# Nanobody recognition of an ArsR/SmtB family regulator

The target is a metalloregulator ArsR/SmtB family transcription factor from Tissierellales.

Target sequence: MIEKDNIKTFKALSDNNRIKILYLLKEEKSTFKNIESNLELTQPTISHHIKILKEAGLIVEEKQGKYKCYSINKLQVELVGEYIQSLSK

Starting nanobody, numbered sequentially like the target: QVQLVESGGGSVQAGGSLRLSCAASGVTGELKAMGWFRQAPGKQREFVAAIRVGDGSTYYADSVKGRFTITRDNAKNTMYLQMDSLKPEDTAVYYCNAMVQLDDVNYGLYWGQGTQVTVSS

Modelled complex:
Amino acid sequence: MIEKDNIKTFKALSDNNRIKILYLLKEEKSTFKNIESNLELTQPTISHHIKILKEAGLIVEEKQGKYKCYSINKLQVELVGEYIQSLSK
Amino acid sequence: QVQLVESGGGSVQAGGSLRLSCAASGVTGELKAMGWFRQAPGKQREFVAAIRVGDGSTYYADSVKGRFTITRDNAKNTMYLQMDSLKPEDTAVYYCNAMVQLDDVNYGLYWGQGTQVTVSS
């Protein structure tokens, strides 16, 4: 059975720049500015990608002082990963 | 503020059982999923089990399938991990984790402080 949240997550993963953002966040959380400095994209375009990842629950946003930081939601990643693997079992 | 409190850790001999609990309080959004991760000394934190709140679907790491059972009390925002047939390699600090949808765009991810499980041979 396919959850609505799983479909949204797969759509969010279907973009090279969003995958790059996820790999930047793989080991540690990061600010918008650090994400921006690693991508050759406009600020509105990066903001759009971040919103899609947030809406899919793949990343979470935290306020750290006056800055916003983003980190991978490992629980969501595990749920999606187990769903995908279940197709081969 | 969301707080997760684990309990039920302890020491047991191989083949024994333990039941972990994780109580969530201060949830101000929609609780979507809860799960358990564990970390043995010198190792990376690894996924153990998870449960989705909406449909109750459960997920298990291969290393614990058939031995561990995750359940949730819908009325209390409390999750349980029944651990049977315990092995020394299950020795770790077990962390409760919860995903809360705060609004249409934002999720919160929350961790407990951990509870020690020690399995001696």

All structures and binding effects described here are computed predictions, not experimental measurements.

## 1. V105S and L109N

Both mutations lie in the nanobody's CDR3, where V105 rests against target K51, K54 and E55, and L109 against target N73. The predicted call is enhanced binding, and this candidate becomes the parent, the design on which further mutations are made.

S105 only grazes target K54 and E55. N109 hydrogen-bonds to target N73 and reaches V60, while nanobody A33 gains contact with target L75. Polar side chains may suit these largely polar surroundings, though neither mutation can be credited alone.

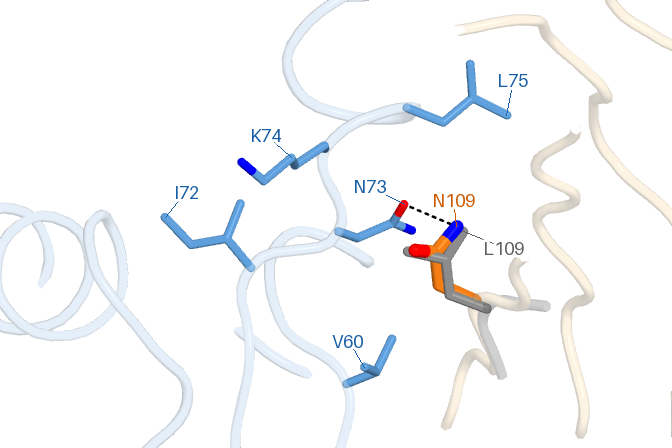
L109N beside target V60, N73 and K74, with the old side chain gray, the new one orange and target residues blue. In every panel, a dashed line is a polar contact in that particular model; a bond that most other predictions lack is treated as absent in the text.

## 2. M99S

In the parent's CDR3, M99 lies against target N73 and Q76. Engagement of the target is predicted to intensify, and M99S is carried forward.

Serine hydrogen-bonds to target N73. A small hydroxyl probably suits these two target amides better than a long, nonpolar methionine does.

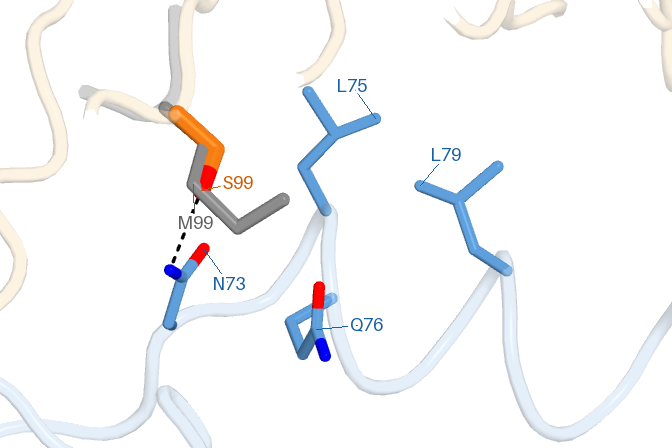
M99S with target N73, L75 and Q76.

## 3. D55L, Y59E and G108S

In CDR2, D55 brushes target M1 and Y59 covers target L79 and E82. G108 in CDR3 grazes target V60. The model says these mutations greatly weaken the interface, so the parent stands.

L55 has no steady contact, and S108 still only grazes its neighbor. E59 keeps the tyrosine's partners but brings a negative charge close to target E82, making repulsion a plausible contributor.

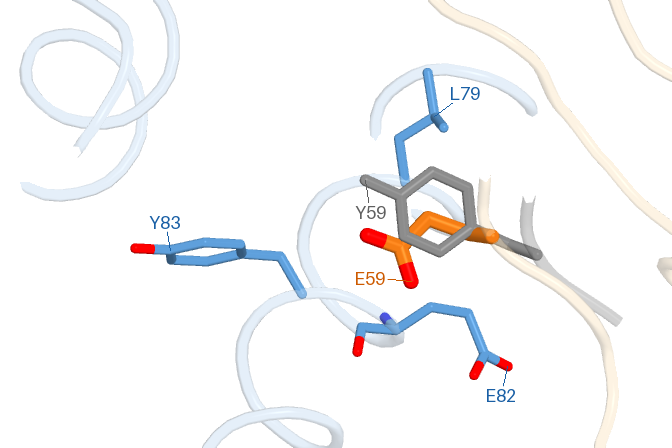
Y59E with target L79 and E82.

## 4. Y59W, D104G and S105Y

Nanobody Y59 sits on target L79 and E82. In CDR3, D104 lightly touches target K8 and E55, and S105 target K54 and E55. The prediction is sharply reduced binding, and the candidate is dropped.

W59 retains target E82 but loses L79, as does nanobody R52. G104 has no steady contact, and Y105 remains peripheral. Uncovering the leucine may cost something, as may the backbone flexibility that glycine adds.

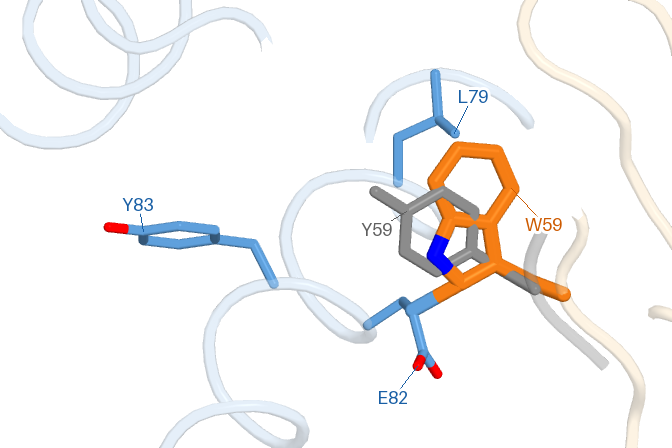
Y59W with target L79 and E82.

## 5. V100I, N106Q and N109S

Within CDR3, V100 has no steady target contact, N106 hydrogen-bonds to target K54, and N109 to target N73. Modelled engagement grows stronger, and this variant becomes the parent.

I100 stays clear of the target, Q106 skims target K54 and E61, and S109 rests on target V60. Both hydrogen bonds disappear, along with nanobody R52's contact with target L79. The contacts do not explain the gain.

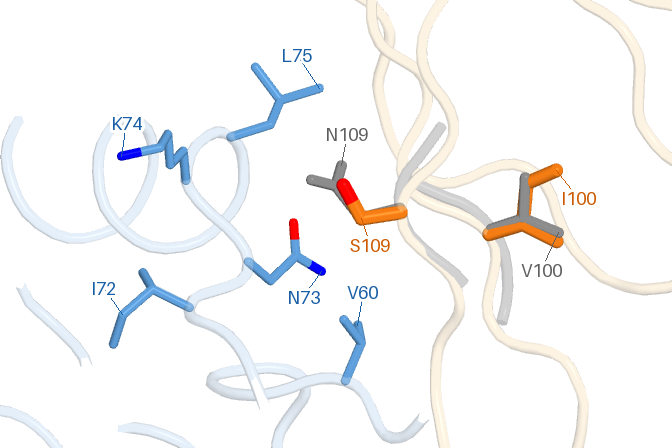
N109S and V100I, with target V60, N73 and K74.

## 6. A50Y, S99D and Y107K

A50 in CDR2 grazes target L75 and L79. In CDR3, S99 now hydrogen-bonds to both target N73 and Q76, and Y107 lies against target G57. The model indicates a much weaker interface, and the parent is kept.

Y50 spreads over target L75, E78, L79 and E82, hydrogen-bonding to the last, while K107 bonds to target Q76. Nanobody R52 also gains a salt bridge to target E82. However, D99 trades serine's hydrogen bonds for contact with nonpolar target L75, nanobody K32 loses its salt bridge to target D5, and nanobody Y59 leaves target L79. These losses apparently outweigh the additions.

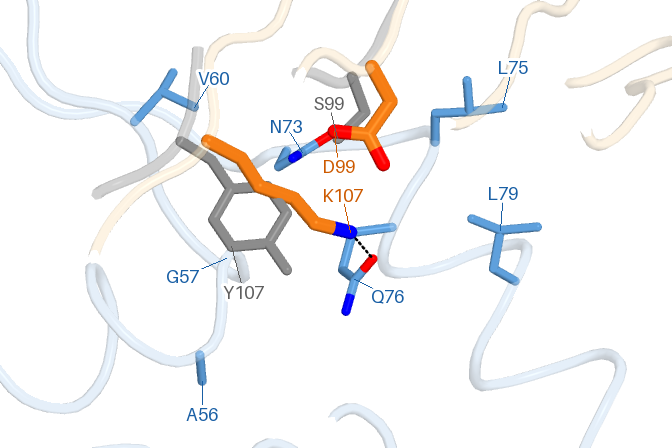
Y107K and S99D, with target G57, N73, L75 and Q76.

## 7. S109M

The parent's S109 contacts V60 on a target strand. Here the predicted call is reduced binding, so serine stays.

Methionine reaches target V60, I72, N73 and K74, but nanobody N97 loses contact with target L75. The longer side chain may disturb how CDR3 seats against that helical leucine.

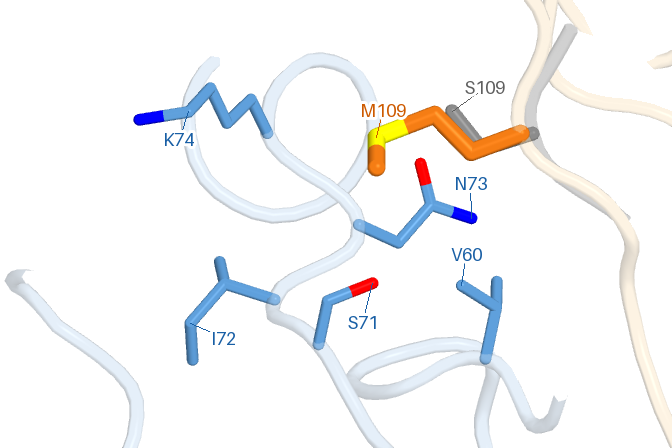
S109M with target V60, I72, N73 and K74.

## 8. Y59D and G108S

Nanobody Y59 covers target L79 and E82, while G108 skims target V60 and N73. Engagement is predicted to wane, and neither mutation is retained.

D59 loses target L79, although nanobody R52 picks it up, and sets a carboxylate beside target E82. S108 still makes only slight contact. As with Y59E, charge repulsion is plausible, but both candidates also carry G108S, so the effects cannot be separated.

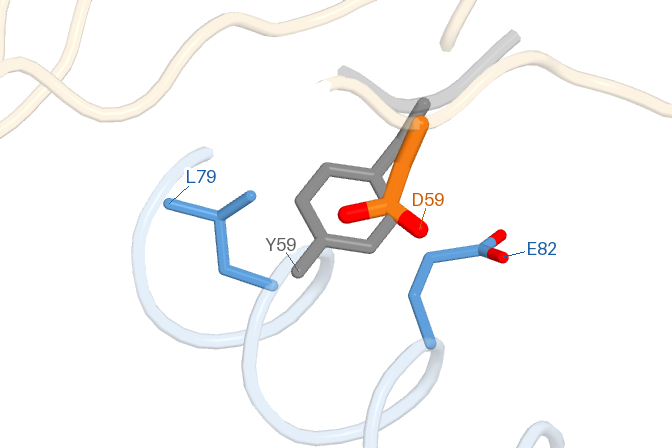
Y59D with target L79 and E82.

## 9. D55V

D55 in CDR2 lightly touches target I2. The model says D55V leaves the interface about as strong as before, and the parent is unchanged.

Valine finds no steady partner, while nanobody R52 gains contacts with target E3 and L79. Position 55 seems too peripheral for a hydrophobic group to help.

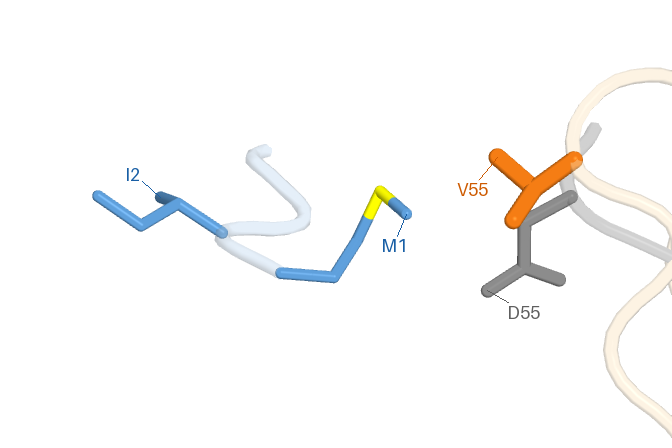
D55V near target M1 and I2.

## 10. R52T, S99L and S109E

R52 in CDR2 leans on target I2, S99 hydrogen-bonds to target N73 and Q76, and S109 meets target V60. Predicted binding falls steeply, and the candidate is set aside.

T52 only brushes target L79. E109 hydrogen-bonds to the backbone of target K74 and L75. L99 contacts target L75 and Q76 without serine's hydrogen bonds, and nanobody A33 loses target L75. The new backbone bonds apparently cannot offset the other changes.

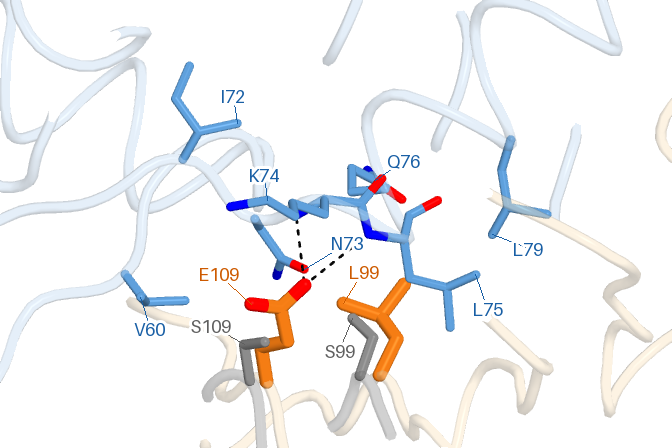
S109E and S99L, with target N73, K74, L75 and Q76.

## 11. G35D and Y59F

G35 in CDR1 grazes target L75, and nanobody Y59 lies over target L79 and E82. Computed engagement drops markedly, so the parent remains.

No reliable bound arrangement emerges, leaving the new contacts unknown. A charged side chain beside target L75 could be disruptive, but loss of the tyrosine hydroxyl cannot be excluded as a cause.

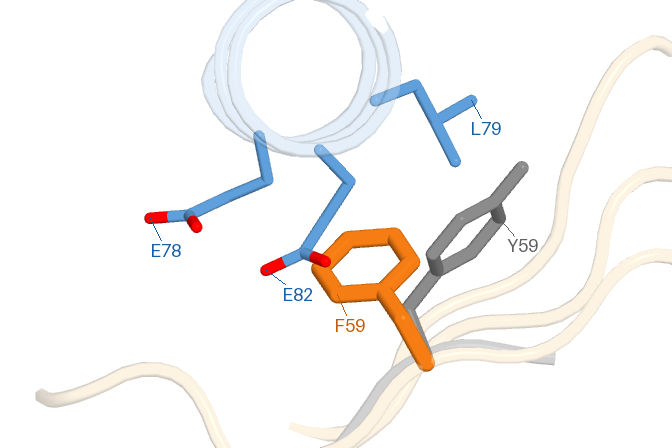
Y59F laid onto the parent's pose, with target E78, L79 and E82.

## 12. R52T, G54S and S99L

In CDR2, R52 contacts target I2 and G54 has no steady partner. Nanobody S99 bonds to target N73 and Q76. The model says this combination weakens the interface, and it is not carried forward.

T52 grazes target L79, and S54 target M1 and I2. L99 again forfeits the hydrogen bonds, while nanobody A33 and S109 lose target L75 and V60, respectively. Suspicion falls on R52T and S99L, both shared with candidate 10.

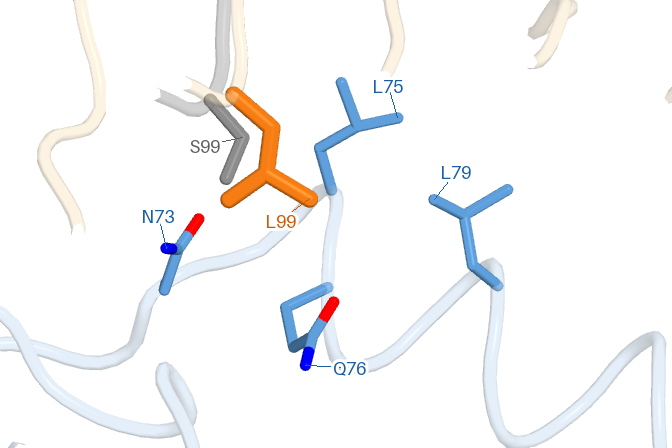
S99L with target N73, L75 and Q76.

## 13. S105T, Y107R and G108R

Along CDR3, S105 skims target K54 and E55, Y107 rests on target G57, and G108 brushes target V60 and N73. The predicted call is greatly reduced binding, and the parent is kept.

T105 settles against target E55. R107 retains target G57 and adds a salt bridge to D5 and a hydrogen bond to Q76, while R108 bonds to the backbone of target E61. These contacts do not explain the decline, though desolvating two arginines or straining the loop could contribute.

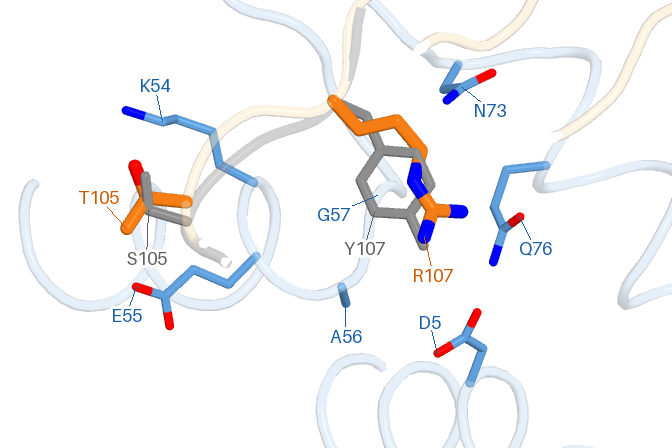
Y107R and S105T, with target D5, E55, G57 and Q76.

## 14. S99L

This candidate changes only nanobody S99, the hydrogen-bond partner of target N73 and Q76. Engagement is predicted to wane severely, so serine is retained.

Leucine contacts target L75 and Q76 but cannot hydrogen-bond through its side chain. Nanobody A33 again loses target L75, and S109 loses target V60. S99L alone could therefore account for the declines of candidates 10 and 12, probably through both bulk and lost polarity.

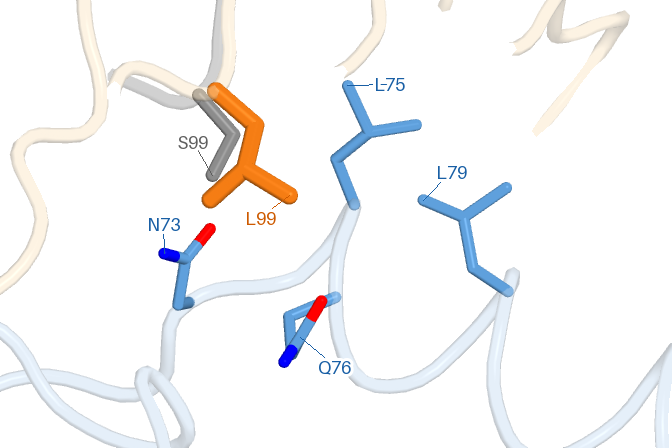
S99L on its own, with target N73, L75, Q76 and L79.

## 15. R52S

The parent's R52 lies against target I2. According to the model, R52S leaves interface strength essentially intact, and the parent stands.

Serine makes no steady target contact. The arginine's contact with the target's N-terminal end thus appears dispensable.

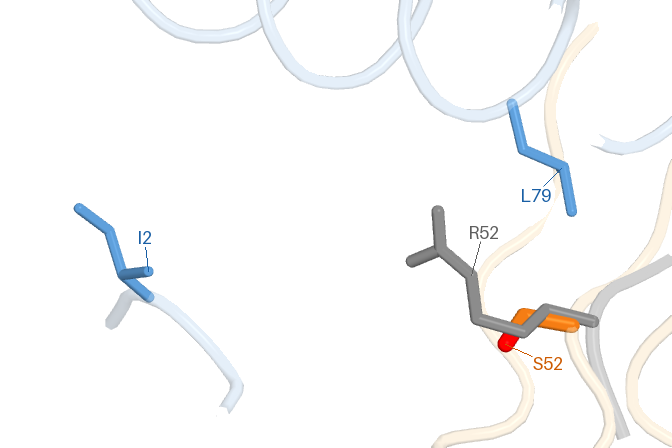
R52S with target I2 and L79.

## 16. D55F and S109M

Nanobody D55 grazes target I2, and S109 rests on target V60. The prediction is reduced binding, and neither mutation is adopted.

F55 finds no steady partner. M109 extends across target V60, I72 and N73, and nanobody R52 gains target L79. Since S109M alone also lowers predicted binding, methionine is the likelier cause.

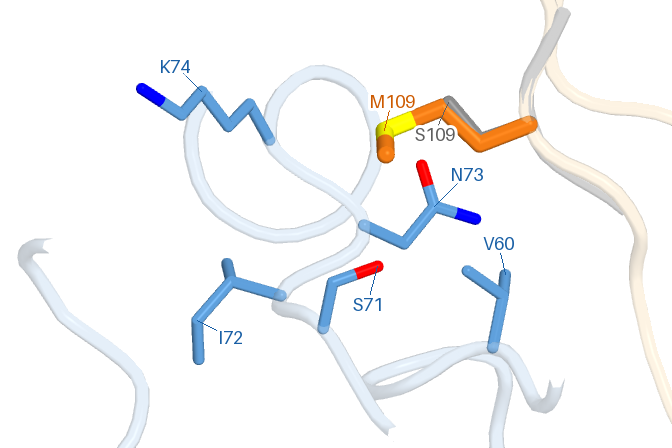
S109M with target V60, I72 and N73.

## What the predictions favor

The best design is candidate 5, which carries M99S, V100I, V105S, N106Q and L109S relative to the start. Its modelled interface is confident, and its predicted binding is far better than the starting nanobody's.

Final sequence: QVQLVESGGGSVQAGGSLRLSCAASGVTGELKAMGWFRQAPGKQREFVAAIRVGDGSTYYADSVKGRFTITRDNAKNTMYLQMDSLKPEDTAVYYCNASIQLDDSQYGSYWGQGTQVTVSS

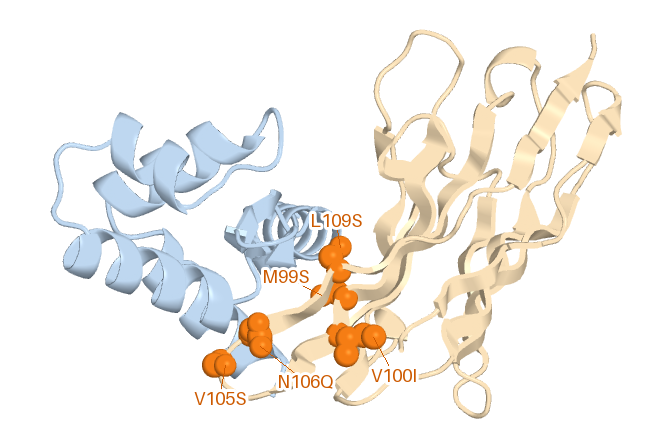
The final complex, with the target pale blue, the nanobody pale orange and side chains that differ from the start as orange spheres.

The modelled interface centers on target N73 and the helix running from K74 through E82. Nanobody A33 and N97 meet target L75, while framework aromatics F37, F47 and W111 together cover target K74, L75 and E78. Nanobody K32 adds a salt bridge to target D5. None of these nanobody residues is mutated here, so their importance is inferred from contacts.

The clearest predicted preference is at nanobody position 99, where a small, neutral serine hydrogen-bonds to target N73 and Q76 and outperforms both methionine and leucine. Position 109, beside target V60, likewise favors serine over methionine. The predictions also support keeping Y59 over target L79 and E82, and Y107 against target G57, although every replacement of either comes with other mutations. Nanobody positions 52 and 55 appear more tolerant.

The predictions discourage bulky hydrophobic side chains at nanobody positions 99 and 109 and, less certainly, acids near target E82 or L75 and long basic residues at nanobody positions 107 and 108. They favor a compact polar fit around target N73 and Q76 that preserves the packing on target L75, even over alternatives that make more contacts.